# Nanobody mutations against a Roseobacter DUF3489 protein

The target is a DUF3489 domain-containing protein from uncultured Roseobacter sp.

Target sequence: MTITHSSNQRTGVSGRARARPTRQAELRKLLARKSGASIAQIQKTFGWQPHTVRAAISAQRKSGSVIVRSKTDKGSMYRIVEESGSQ

Starting nanobody, numbered sequentially like the target: EVQLVESGGGLVQAGGSLRLSCAASGRTSSISAVGWFRQAPGKERTFVARIKLASGSTYYADSVKGRFTISRDNAKNTVYLQMNSLKPEDTAIYYCAAPLRGELEGIFEYWGQGTQVTVSS

Predicted starting complex, target first:
């Protein structure tokens, strides 16, 4: 389910041009940055509710990414420190 | 609530070996895995290895495969990192870390204070 399109999904959404990365790939890029990202930053970037953001982070970890959490004055920051396709 | 203490760091010649220990105390039943991370001067902290405490399942960064071995002694609440064939690029502060149980389980959050490893050429 793509969050940007609501509950009435269209099959054509997945058929967008290959020049645009998937939401999962975009999230992975954001989390792989030096600073990582907070829940709020991810919400703003993707238009997601907090529970959807947490589920997406969990999916990244379950796909094999090693994720660390650090506290900052802007809240908890999540960062991918190792991208693995396997466990 | 969970405290992690690293030990075993030091100065070693290239090609040498060291064994690091990560002793856990406090609410150790709340941790499901232990990971080792390292940070060289002026660089970001990077992943080294991880072990799941129940299954013993391990995972290694490519840069250390075949040279480093992570292991556990659950009776002592201790995880080890055996580092063989050390290279100058392995010089770093080594941190152990454990994930928080709960909503975002498996995300490393509890950190030790670190132990210095210096590999001279």

All structures and outcomes here come from computer prediction, and none is measured in an assay.

Trial 1. Where E105S is made in CDR3, the binder's predicted affinity is preserved. Glutamate and serine both hydrogen-bond to target R61 through their backbone, which suggests that the acidic side chain adds little. The starting design remains the template, the best design so far.

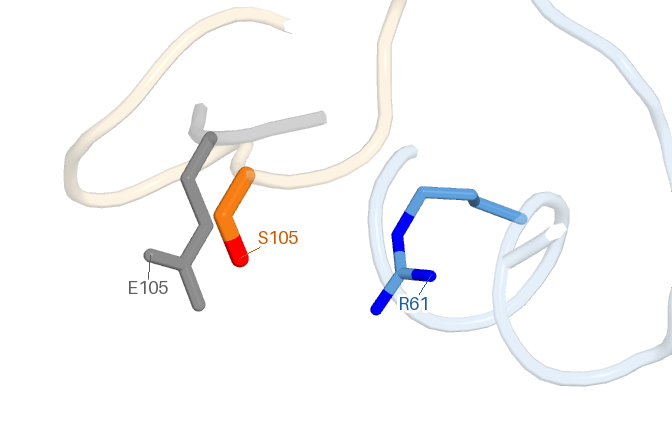
Binder E105S beside target R61, with the old side chain gray, the new one orange and target residues blue. Each close-up shows one of several predicted models, with close polar atoms joined by dashes; the text goes by what most predictions agree on, which may be fewer bonds.

Trial 2. The L104I substitution in CDR3 enhances predicted affinity. Leucine lies against target R54, I57 and Y78, and isoleucine keeps those contacts while adding S58. Its earlier branch point may fit this largely helical surface better. Elsewhere, binder Y59 gains contact with target S86, and framework E44 loses its salt bridge to target R79. The variant becomes the template.

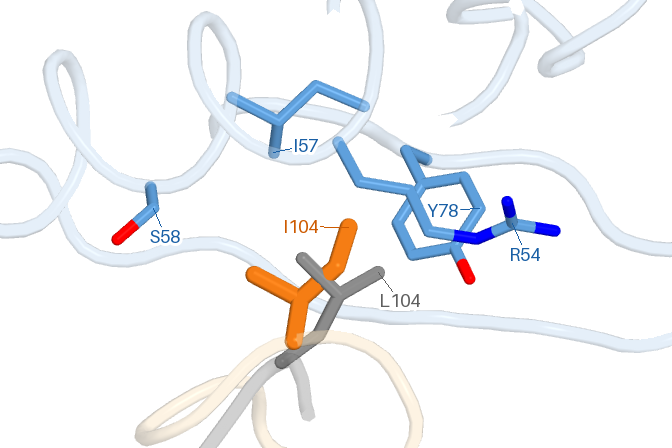
Binder L104I with target R54, I57, S58 and Y78.

Trial 3. The variant with Y59R in CDR2 and I104T and E105R in CDR3 is predicted to bind worse. R59 trades tyrosine's hydrogen bond and packing at target E82 for hydrogen bonds to the backbone of target G64 and E83. The smaller, polar T104 makes no lasting contact. R105 keeps the backbone bond to target R61 and touches S58, but brings positive charge near K62. Lost packing and repulsion are both plausible causes, and the template stays.

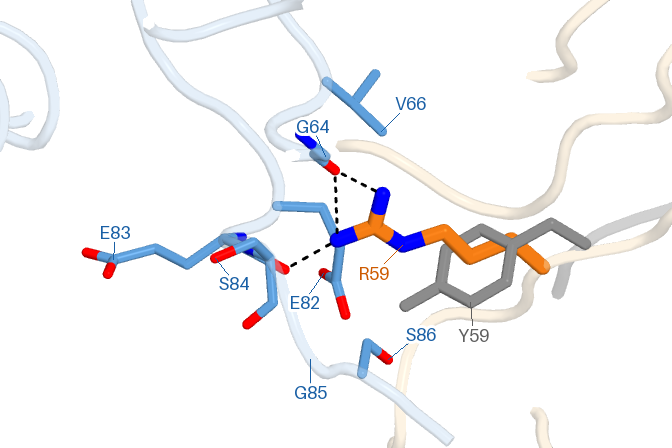
Binder Y59R with target G64, V66 and E82 to S86.

Trial 4. On this prediction, Y59F, E105V, G106L and F108A together would make binding much weaker. The variant has no reliable placement, so only the template's contacts offer clues. Y59F removes a hydroxyl that can bond to target E82, and F108A removes a ring resting on target V66 and V68. The other mutations put greasy side chains near target R61. None is kept.

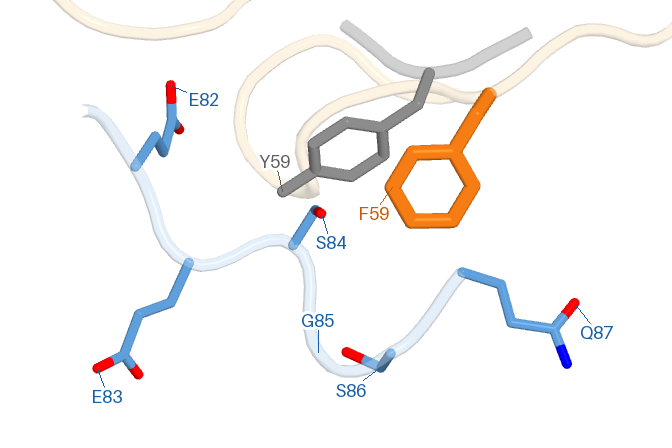
Binder Y59F with target residues E82 to Q87.

Trial 5. With Y59M, R101P, E105S and F108I, the binder is predicted to engage the target more strongly than the template does. M59 touches target E82 without tyrosine's hydrogen bond, and S105 retains the backbone bond to target R61. I108 gives up target V66 but keeps V68 and the backbone pairing with I67 and R69, a strand-like arrangement that suits β-branched residues. CDR3 position 101 has no steady contact before or after, though proline may stiffen the loop.

In the framework, E44 regains its salt bridge to target R79, while R45 loses its backbone bond to that residue and F37 leaves target V66. No single mutation can be credited, and all four enter the template.

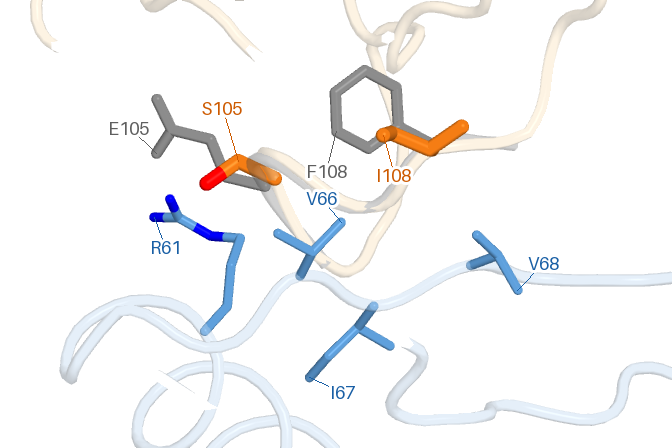
Binder F108I and E105S with target R61, V66, I67 and V68.

Trial 6. The M59Y, I104L, S105E form is predicted to grip the target far less tightly. It restores starting residues facing target E82, I57 and R61, respectively, and no dependable complex emerges. Trial 2 makes leucine a suspect, but the contacts do not explain so large a drop. The template is unchanged.

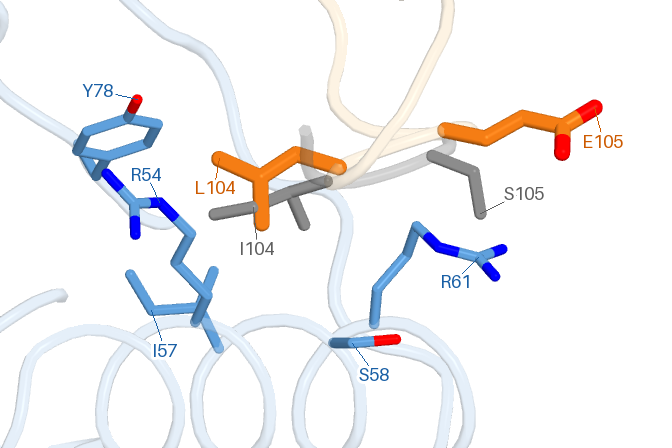
Binder I104L and S105E with target R54, I57, S58, R61 and Y78.

Trial 7. Where E103D, S105D and I108Y are made, predicted affinity falls sharply, and the binder's position becomes uncertain. In the template, CDR3 residue E103 forms a salt bridge with target R54, which the shorter aspartate may struggle to reach. The mutations also add charge near target R61 and a polar ring at V68. Size alone is an unlikely problem at binder position 108, which earlier held phenylalanine. The template stays.

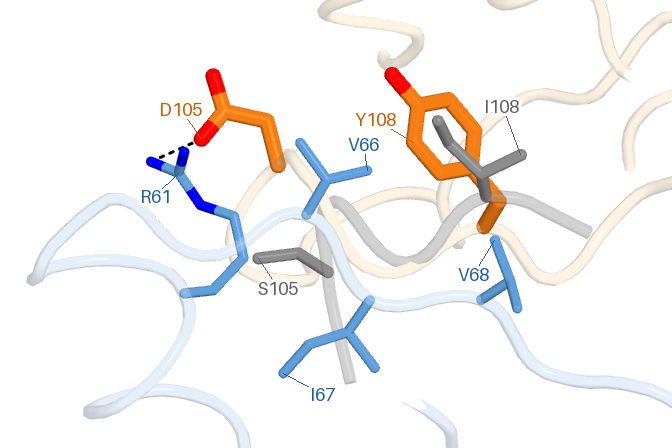
Binder I108Y and S105D with target R61, V66, I67 and V68.

Trial 8. The CDR3 substitutions P99A, L100G and I107V enhance predicted affinity. V107 keeps isoleucine's contacts with target I67, V68, R69 and Y78, dropping only R61. Positions 99 and 100 make no persistent contact in either design. Smaller, more flexible residues there may help the loop settle, or valine may fit better, but the trial cannot separate these ideas. This variant is the new template.

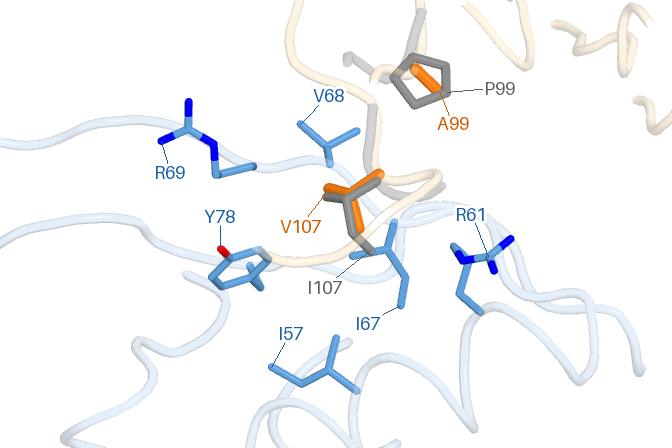
Binder I107V and P99A with target I57, R61, I67, V68, R69 and Y78.

Trial 9. The G106T, V107P, I108V variant is predicted to bind much worse. It yields no trustworthy arrangement on the target. In the template, G106 only grazes target R61, while V107 and I108 run along the target strand from I67 to R69. Proline's constrained backbone could disturb that pairing, as could the loss of glycine. The mutations are dropped.

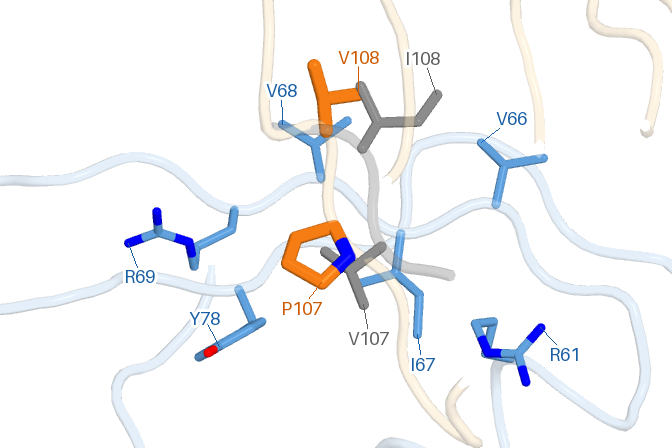
Binder V107P and I108V, overlaid on the template's pose, with target R61, V66 to R69 and Y78.

Trial 10. On this prediction, V107W alone would make binding far weaker, with no well-defined complex. The site formed by target I67, V68, R69 and Y78 accepts valine or isoleucine, so the large indole ring probably does not fit. The template keeps valine.

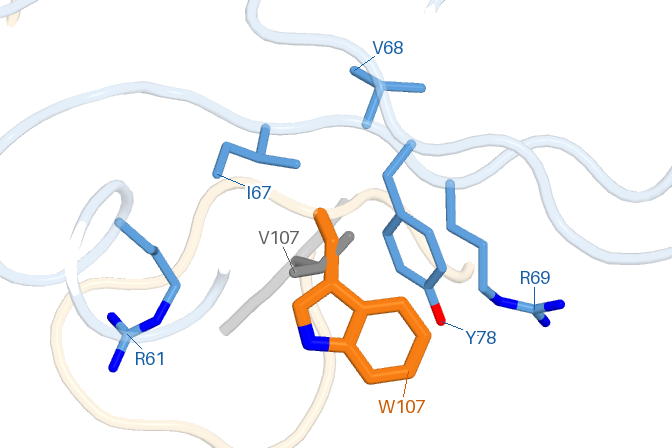
Binder V107W, overlaid on the template's pose, with target R61, I67, V68, R69 and Y78.

Trial 11. With I104P, S105R and G106V, the binder is predicted to engage the target much less strongly than the template does. Its placement is unresolved. Proline replaces the side chain covering target I57 and Y78, arginine may meet target K62 as in trial 3, and valine restricts the backbone near target R61. Any could contribute, and none is carried forward.

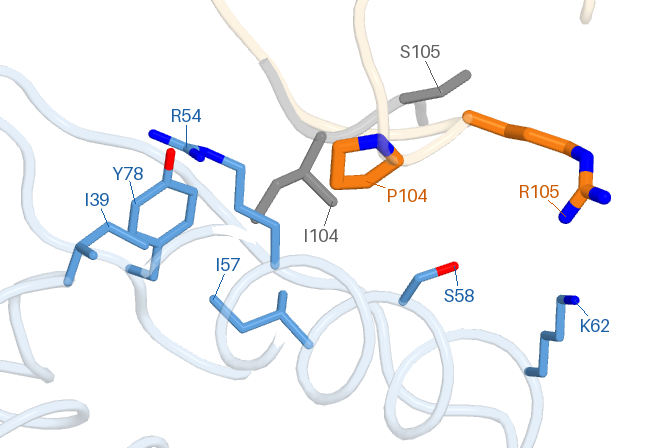
Binder I104P and S105R with target I39, R54, I57, S58, K62 and Y78.

Trial 12. The G106Y form is predicted to grip the target far less tightly, and it finds no convincing position. Glycine only brushes target R61, so little direct contact is at stake. The loop may need a backbone shape that glycine adopts easily, or may lack room for a side chain. That fits the other replacements tried here, and the template retains G106.

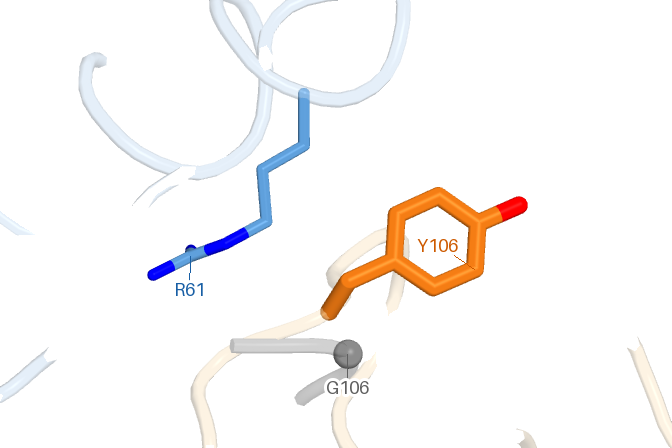
Binder G106Y beside target R61.

Trial 13. Where E103D, S105D, V107L and E109D are made, predicted affinity drops steeply, leaving no reliable complex to inspect. In the template, E103 pairs with target R54 and hydrogen-bonds to Y78, while CDR3 residue E109 pairs with target R69. Aspartates keep the charge but shorten the reach, and leucine changes the shape presented to the target strand. As in trial 7, D105 is also a suspect. The template stands.

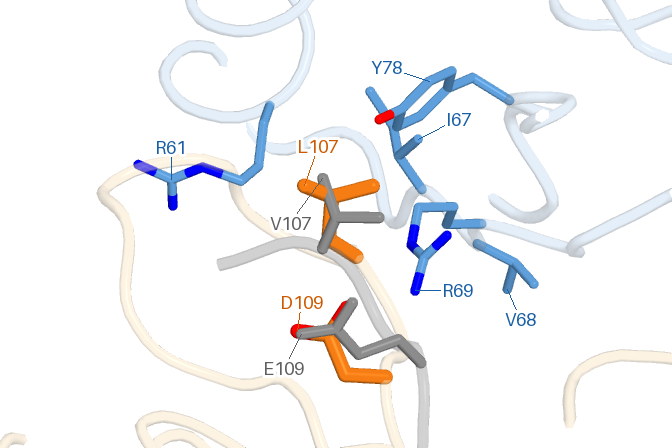
Binder V107L and E109D, overlaid on the template's pose, with target R61, I67, V68, R69 and Y78.

Trial 14. The M59Q, G106S, I108L and E109F substitutions greatly reduce predicted affinity, and the binding mode is unclear. Glutamine is more polar than the methionine lying against target V66, E82 and S84, and phenylalanine cannot form the salt bridge to target R69. With binder G106 replaced and the side chain on target V68 reshaped too, the cause is undetermined. All are discarded.

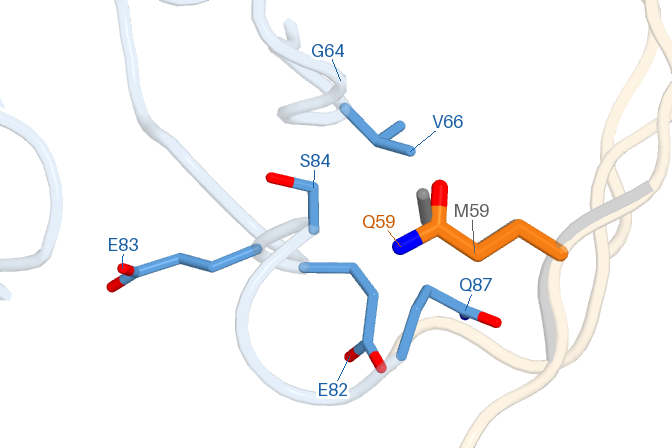
Binder M59Q, overlaid on the template's pose, with target G64, V66, E82 to S84 and Q87.

Trial 15. The R50E, I104R, E109K variant is predicted to bind far worse. No credible placement results. CDR2 residue R50 makes only glancing contact with target V66 in the template. The other mutations put positive charges opposite target R54 and R69, so repulsion is a reasonable guess. The template does not change.

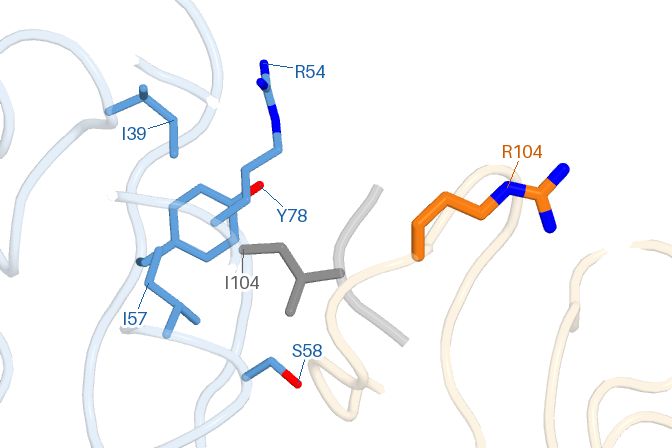
Binder I104R with target I39, R54, I57, S58 and Y78.

Trial 16. On this prediction, I104Y, S105G and I108L would make binding much weaker. Y104 still meets target R54, I57 and Y78, exchanging S58 for I39, and G105 and L108 preserve their predecessors' contacts. Binder M59 gains target Q87, while binder E44 loses its salt bridge to target R79. These modest shifts do not account for the size of the loss. The template stays.

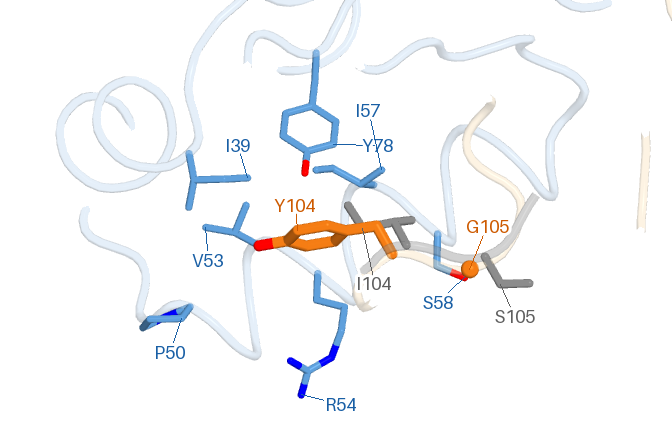
Binder I104Y and S105G with target I39, P50, V53, R54, I57, S58 and Y78.

Trial 17. With I104R alone, the binder is predicted to engage the target far less strongly than the template does. Arginine holds none of isoleucine's contacts steadily, and neighboring binder E103 loses its packing and salt bridge with target R54. A long, positive side chain seems ill suited to a hydrophobic patch bordered by arginine, which may also help explain trial 15. The mutation is not kept.

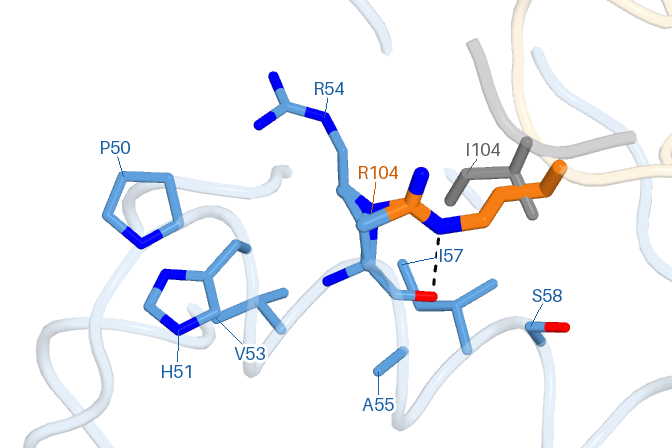
Binder I104R with target P50, H51, V53, R54, A55, I57 and S58.

The best design overall comes from trial 8 and carries Y59M, P99A, L100G, R101P, L104I, E105S, I107V and F108I. It is predicted to bind far better than the starting nanobody, with moderate confidence in the modelled interface.

Final sequence: EVQLVESGGGLVQAGGSLRLSCAASGRTSSISAVGWFRQAPGKERTFVARIKLASGSTMYADSVKGRFTISRDNAKNTVYLQMNSLKPEDTAIYYCAAAGPGEISGVIEYWGQGTQVTVSS

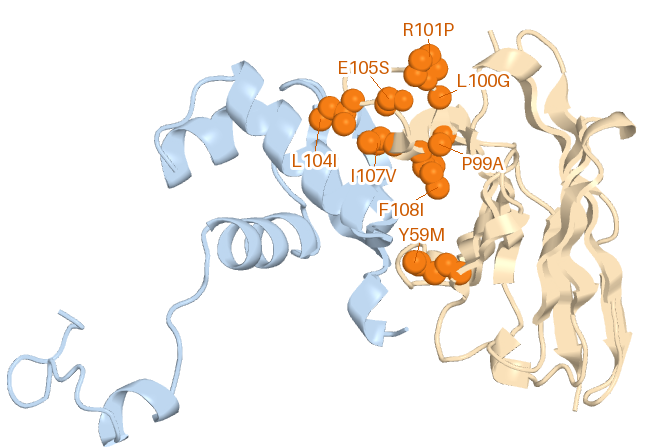
The final complex, with the target pale blue, the binder pale orange and side chains that differ from the start as orange spheres.

Against this target, the predictions favor a CDR3 with compact, β-branched hydrophobic residues. Binder I104 covers target R54, I57, S58 and Y78, V107 lies between the I67–R69 strand and Y78, and I108 pairs with that strand's backbone. Glutamates at binder positions 103 and 109 flank this core and meet target R54 and R69, though neither is tested alone. Position 105 bonds to target R61 through its backbone and accepts serine or glutamate, while 106 appears to need glycine.

Outside CDR3, the favored design sets M59 against target V66, E82 and S84. Hydrophobic framework residues F37, F47 and W111 cover target V66 and V68, and binder E44 pairs with target R79.

The clearest things to avoid, each predicted to be very costly alone, are arginine at binder position 104, tyrosine at 106 and tryptophan at 107. Combined mutations argue less firmly against shortening or reversing the acidic side chains, placing positive charge at 105, or putting proline at 104 or 107.